# Fitting a nanobody to a Stappia DUF6916 protein

The site on this DUF6916 domain-containing protein from Stappia posed a mixed chemical problem. Its strands presented valines, a methionine and phenylalanines alongside glutamates, with polar and nonpolar loop residues nearby. Covering hydrophobic side chains is generally favorable, but stripping water from neighboring polar groups is costly unless they find new partners.

Target sequence: MNDWPALEILTMEDFETRRHRKLHLAAGGETMPLEITEITKMGQSQRNGGAFSVVFRGPSEPVVDQGVHCLEFEGMKPLEIFLVPVGEDDGGRLYEAVFG

Starting nanobody: QVQLQESGGGLVQAGGSLRLSCAASGTISNEIFVGWYRQAPGKERELVAGIISSGRTYYADSVKGRFTISRDNAKNTVYLQMNSLKPEDTAVYYCAVYLFSPGGGVIVLAYWGQGTQVTVSS

Nothing here was measured: the structures and effects on binding are a prediction model's estimates, presumably sensible ones. In each trial, a script made one or two swaps in the template, meaning the best design so far. Residues are numbered sequentially along each chain, not by an antibody scheme.

## Trial 1: p.Arg56Tyr

The binder's Arg56, in CDR2, formed salt bridges with target Glu38 and Glu96 and lay against Val86 and Glu96. With tyrosine there, predicted affinity fell sharply. The variant could not be placed reliably, probably because a neutral ring could not replace a cation between two carboxylates.

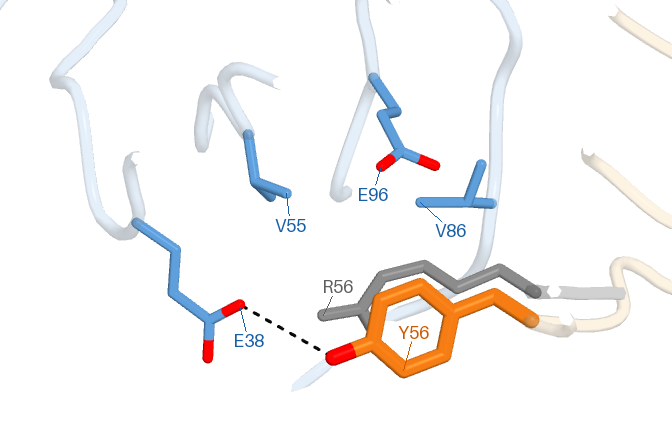
The p.Arg56Tyr swap near target Glu38, Val86 and Glu96, with the old side chain gray, the new one orange and target residues blue. These views use one predicted model apiece and draw its polar contacts as dashes; the text follows the consensus of the predictions, so the two can differ.

## Trial 2: p.Ser54Asp

Ser54, also in CDR2, touched target Met42 and hydrogen-bonded to Glu96. Aspartate came out far behind in the prediction. No dependable pose emerged, and repulsion from Glu96 was the likely cause.

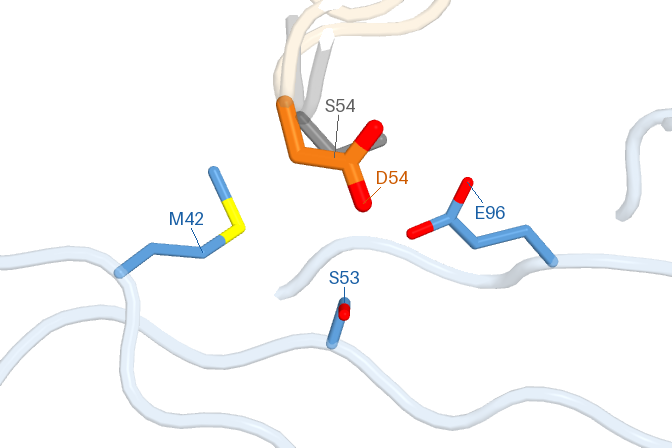
The p.Ser54Asp variant laid onto the template's pose, beside target Met42 and Glu96.

## Trial 3: p.Ile32Trp and p.Arg56Leu

Ile32 in CDR1 rested on target Phe82, while the binder's Arg56 bridged the two glutamates. The double swap ranked far worse, and its binding mode was uncertain. Losing the salt bridges may have been enough, so tryptophan could not be judged separately.

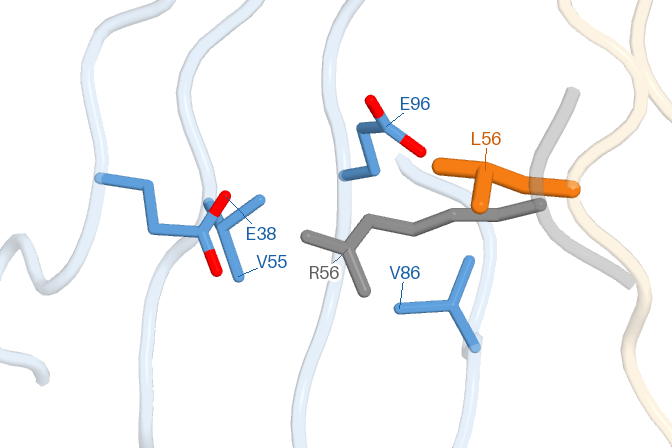
The p.Arg56Leu swap laid onto the template's pose, near target Glu38, Val86 and Glu96.

## Trial 4: p.Val106Ile

In CDR3, Val106 contacted target Leu7 and Val68. Adding a carbon left predicted affinity about level, and the template stayed. Isoleucine kept only the Leu7 contact, and the binder's Tyr98 lost its hydrogen bond to target Gln66, suggesting that neither lost interaction was decisive.

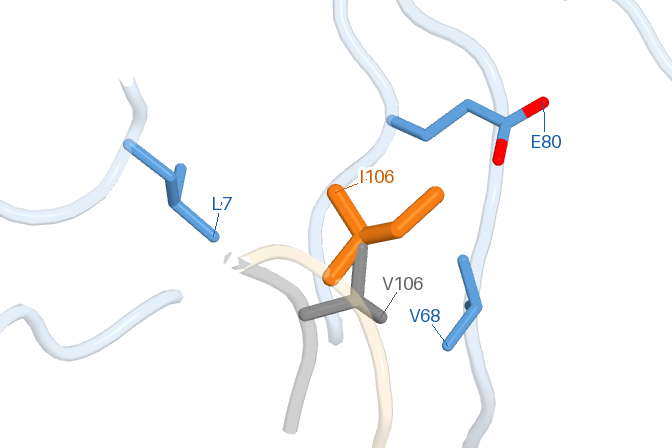
The p.Val106Ile swap with target Leu7, Val68 and Glu80.

## Trial 5: p.Thr57Met and p.Gly104Arg

Thr57 in CDR2 grazed target Val86, and Gly104 in CDR3 just reached target Glu8. The pair ranked about the same as the template and was not kept. Neither new side chain found a lasting partner, so a nearby glutamate was apparently not enough to give arginine a salt bridge.

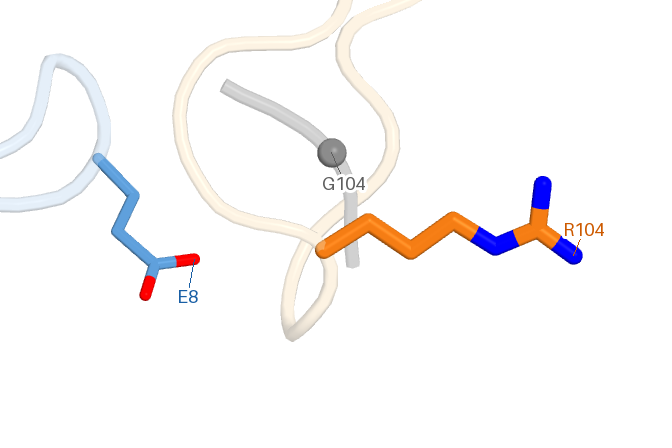
The p.Gly104Arg swap with target Glu8.

## Trial 6: p.Ser53Leu

The binder's Ser53, in CDR2, made only glancing contact with target Met42 and Val98. Leucine made no clear difference to the prediction, so serine stayed. The larger side chain did settle against both residues, but the added contact brought no evident benefit.

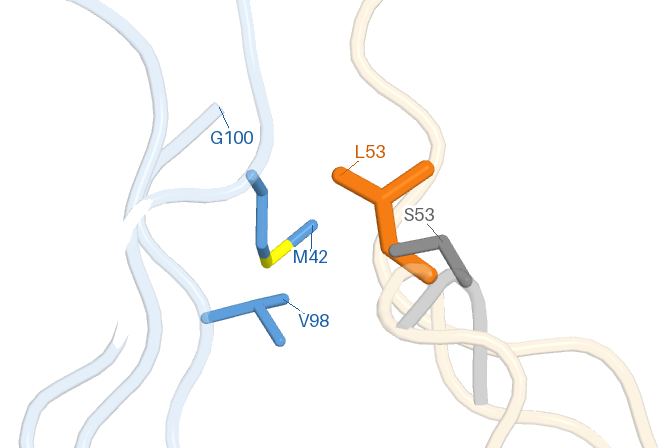
The p.Ser53Leu swap beside target Met42, Val98 and Gly100.

## Trial 7: p.Tyr98His

Tyr98 in CDR3 hydrogen-bonded to target Gln66 and leaned on Phe82. Histidine was expected to reduce affinity. The pose became unreliable, perhaps because a smaller, more polar ring covered Phe82 poorly.

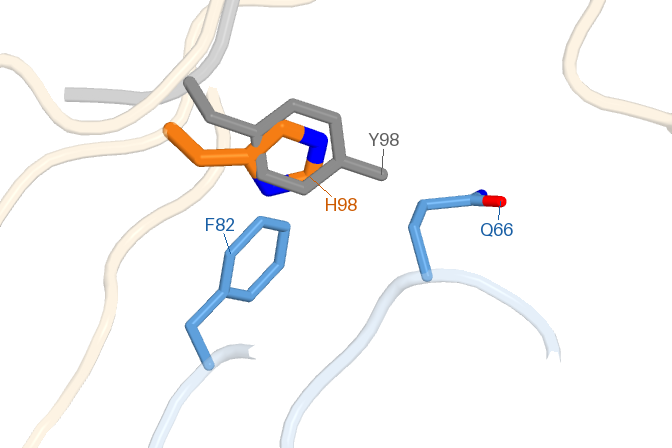
The p.Tyr98His swap with target Gln66 and Phe82.

## Trial 8: p.Ser54Lys

This swap put a positive charge where the binder's Ser54 met target Met42 and Glu96. Predicted affinity dropped steeply, and no convincing complex was modelled. Although lysine complements glutamate in charge, it may have been too long to reproduce serine's close hydrogen bond, or too costly to bury.

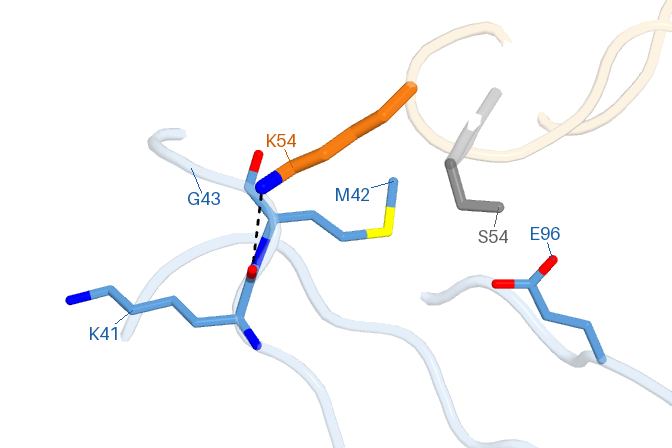
The p.Ser54Lys swap near target Lys41, Met42 and Glu96.

## Trial 9: p.Tyr98Trp and p.Val106Ser

Two CDR3 residues changed: Tyr98, which engaged target Gln66 and Phe82, and Val106, which touched target Leu7 and Val68. The variant came out ahead in the prediction and became the template. Trp98 lay against Gln66 and Phe82 without the hydrogen bond, while Ser106 retained only Leu7. The broad indole plausibly covered its patch better, though neither swap was tested alone.

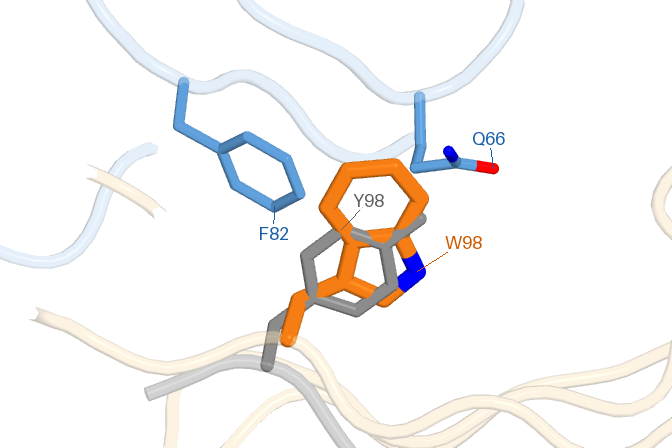
The p.Tyr98Trp swap with target Gln66 and Phe82.

## Trial 10: p.Gly105Tyr

Gly105 in CDR3 brushed target Glu8. Tyrosine ranked worse, despite gaining contact with target Leu7. The loop may have needed glycine's backbone freedom more than the extra packing.

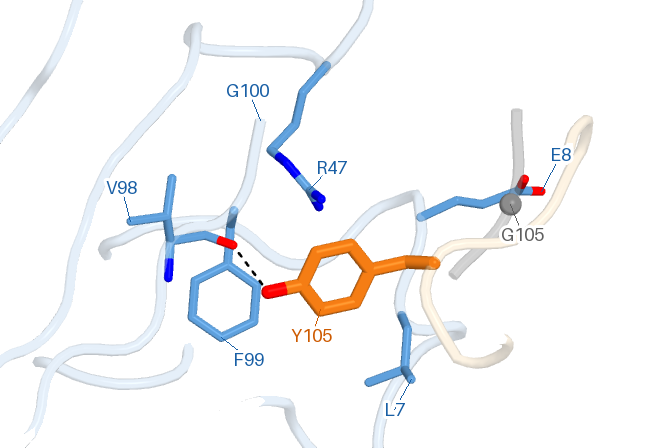
The p.Gly105Tyr swap near target Leu7, Glu8, Arg47 and Phe99.

## Trial 11: p.Ser53Asn

In this template, the binder's Ser53 only skimmed target Val98. Predicted affinity fell with asparagine, which lightly touched target Met42 and Val98. Those contacts explained little, although an amide beside nonpolar groups could have lost water without compensation.

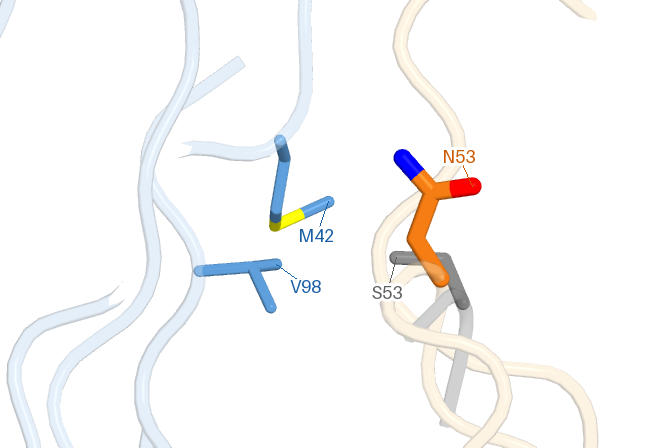
The p.Ser53Asn swap beside target Met42 and Val98.

## Trial 12: p.Ile52Ala and p.Trp98Phe

Ile52 in CDR2 sat on target Val84, Glu96 and Val98, while the binder's Trp98 covered Gln66 and Phe82. Shrinking both left the ranking essentially unchanged, and the template stood. Phe98 kept both partners, but Ala52 scarcely reached the target. Elsewhere, the binder's Ser54 and Arg56 lost their packing against Met42 and Glu96, respectively, while framework Leu47 gained contact with target Pro85. A small shift of the interface may have offset the losses.

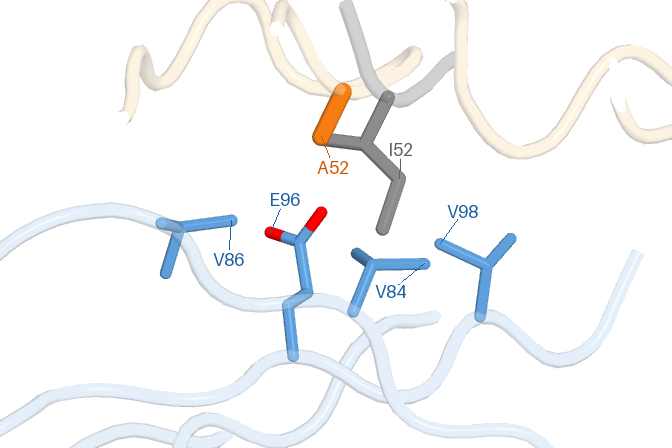
The p.Ile52Ala swap with target Val84, Val86, Glu96 and Val98.

## Trial 13: p.Ser54His

Histidine replaced the binder's Ser54, the neighbor of target Met42 and Glu96. The two designs came out about even in the prediction, and serine was retained. His54 packed against both residues and preserved the Glu96 hydrogen bond, while the binder's Ile52 lost contact with target Val98. Bulk thus seemed tolerable in a side chain that could stay neutral and donate that bond.

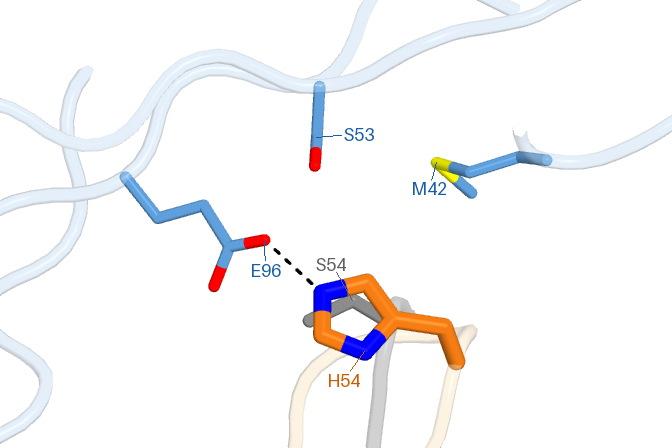
The p.Ser54His swap beside target Met42 and Glu96.

## Trial 14: p.Ser54Asn and p.Gly105His

The binder's Ser54 engaged target Met42 and Glu96, and its Gly105 lay at the edge of target Glu8. Together, these swaps were expected to reduce affinity greatly. Yet Asn54 kept serine's interactions, and His105 packed against target Leu7 and Glu8, so the contacts did not explain the loss. Replacing glycine was a suspect, given trial 10, but asparagine could not be cleared.

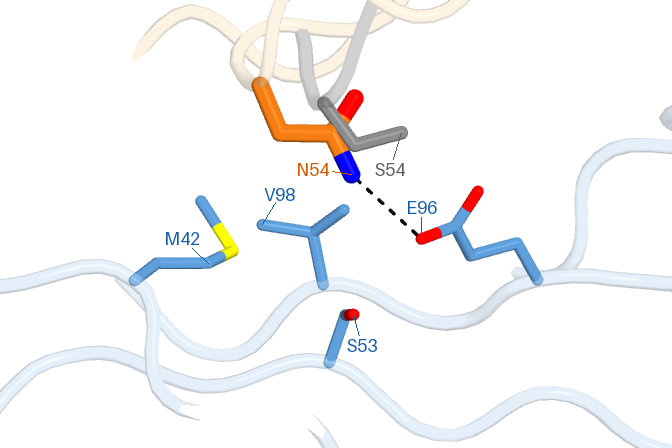
The p.Ser54Asn swap near target Met42, Glu96 and Val98.

## Trial 15: p.Arg56Lys

Lysine took the place of the binder's Arg56, which paired with target Glu38 and Glu96. It ranked far worse and gave no trustworthy pose. Charge alone seemed insufficient, probably because arginine's longer reach and flat, multi-donor guanidinium could serve two carboxylates at once.

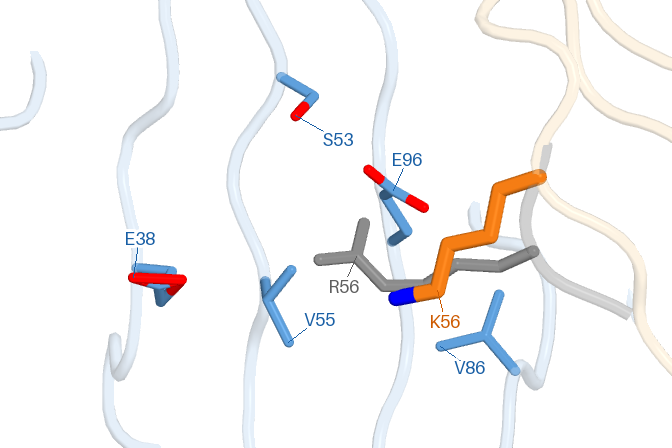
The p.Arg56Lys swap with target Glu38, Val86 and Glu96.

## Trial 16: p.Ile52Leu

The binder's Ile52, lying over target Val84, Glu96 and Val98, was exchanged for its isomer. Predicted affinity rose, and this variant became the template. Leu52 had the same three partners, while a salt bridge between binder Asp61 and target Arg93 disappeared. Moving the branch point outward may have eased the fit, though the contacts alone did not show why.

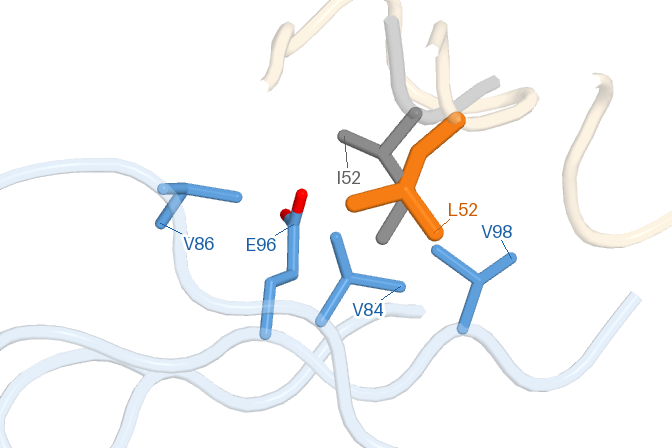
The p.Ile52Leu swap with target Val84, Val86, Glu96 and Val98.

## Trial 17: p.Ser53Trp and p.Arg56Lys

In CDR2, Ser53 lightly touched target Met42 and Val98, and Arg56 held target Glu38 and Glu96. The combination came out behind in the prediction. Trp53 spread across target Met42, Ala51, Val98 and Gly100, but Lys56 bridged only to Glu96, and the binder's Phe33 lost contact with Gln66. Tryptophan may have partly cushioned the loss of arginine, although lysine alone had been tested on a different template.

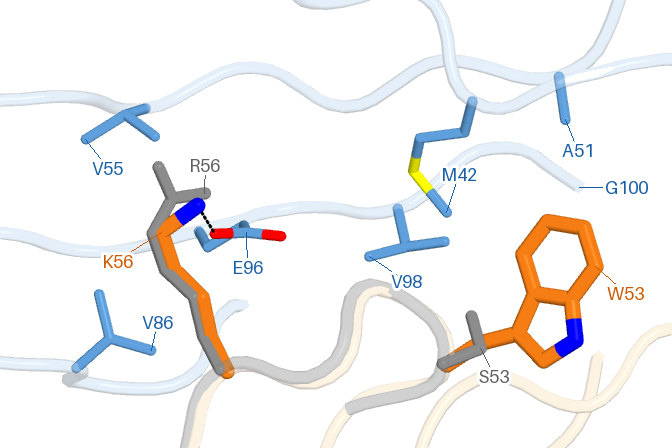
The p.Ser53Trp and p.Arg56Lys swaps among target Met42, Ala51, Val86, Glu96 and Val98.

## Trial 18: p.Glu31Ile

Glu31 in CDR1 had no consistent contact with the target. Isoleucine was expected to enhance affinity and was carried forward. It found no steady partner either, so any explanation was indirect: removing a negative charge might have suited this acidic target, or altered the loop's preferred shape.

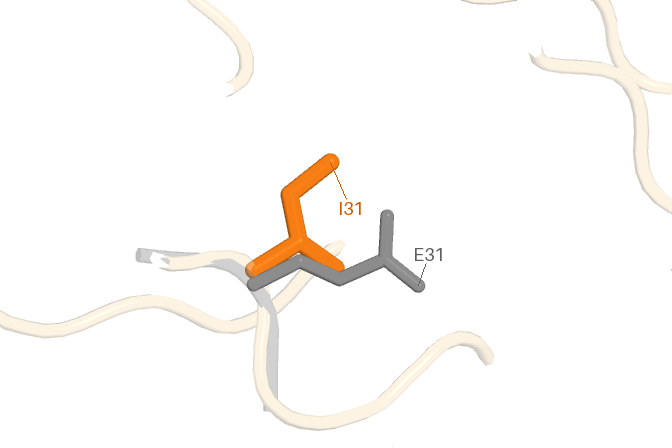
The p.Glu31Ile swap, with no target residue close enough to draw.

## What the predictions favored

The design from trial 18 was the best overall. It carried p.Glu31Ile, p.Ile52Leu, p.Tyr98Trp and p.Val106Ser, ranked far better than the start and had a confidently predicted interface.

Final nanobody: QVQLQESGGGLVQAGGSLRLSCAASGTISNIIFVGWYRQAPGKERELVAGILSSGRTYYADSVKGRFTISRDNAKNTVYLQMNSLKPEDTAVYYCAVWLFSPGGGSIVLAYWGQGTQVTVSS

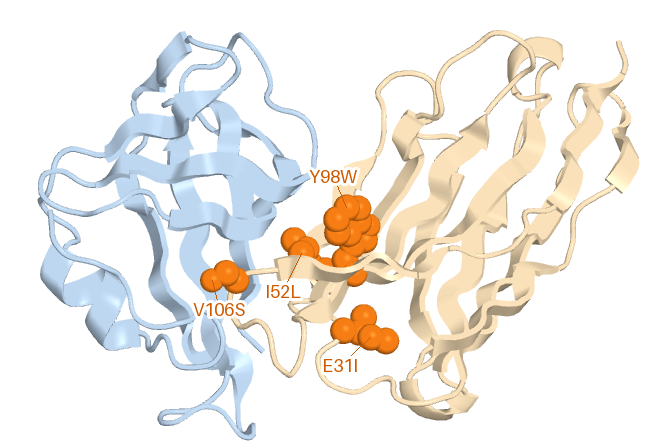
The final complex, with the target pale blue, the binder pale orange and side chains that differ from the start as orange spheres.

The predictions favored a precise polar anchor in CDR2: arginine at binder position 56 for target Glu38 and Glu96, and serine or histidine at 54 to hydrogen-bond with Glu96. Around it they favored nonpolar cover, with leucine at 52 over target Val84 and Val98, and a hydrophobic aromatic at 98 against target Gln66 and Phe82, where tryptophan came paired with Ser106. Away from direct contact, isoleucine was preferred to glutamate at 31.

In the rest of the modelled interface, the binder's Ile32, Phe33 and Val108 gathered around target Phe82, and its Tyr37 and Leu47 met Gln66. Its Tyr58 rested on Pro85, and its Phe100 on Leu7 and Phe99. None of these was varied alone.

The predictions argued against replacing the binder's Arg56, even with lysine, and against aspartate or lysine at 54, asparagine at 53, histidine at 98 and bulky rings in place of Gly105. They also gave no reason to pursue contact for its own sake, since extra packing at 53 or 105 never produced a better-ranked design.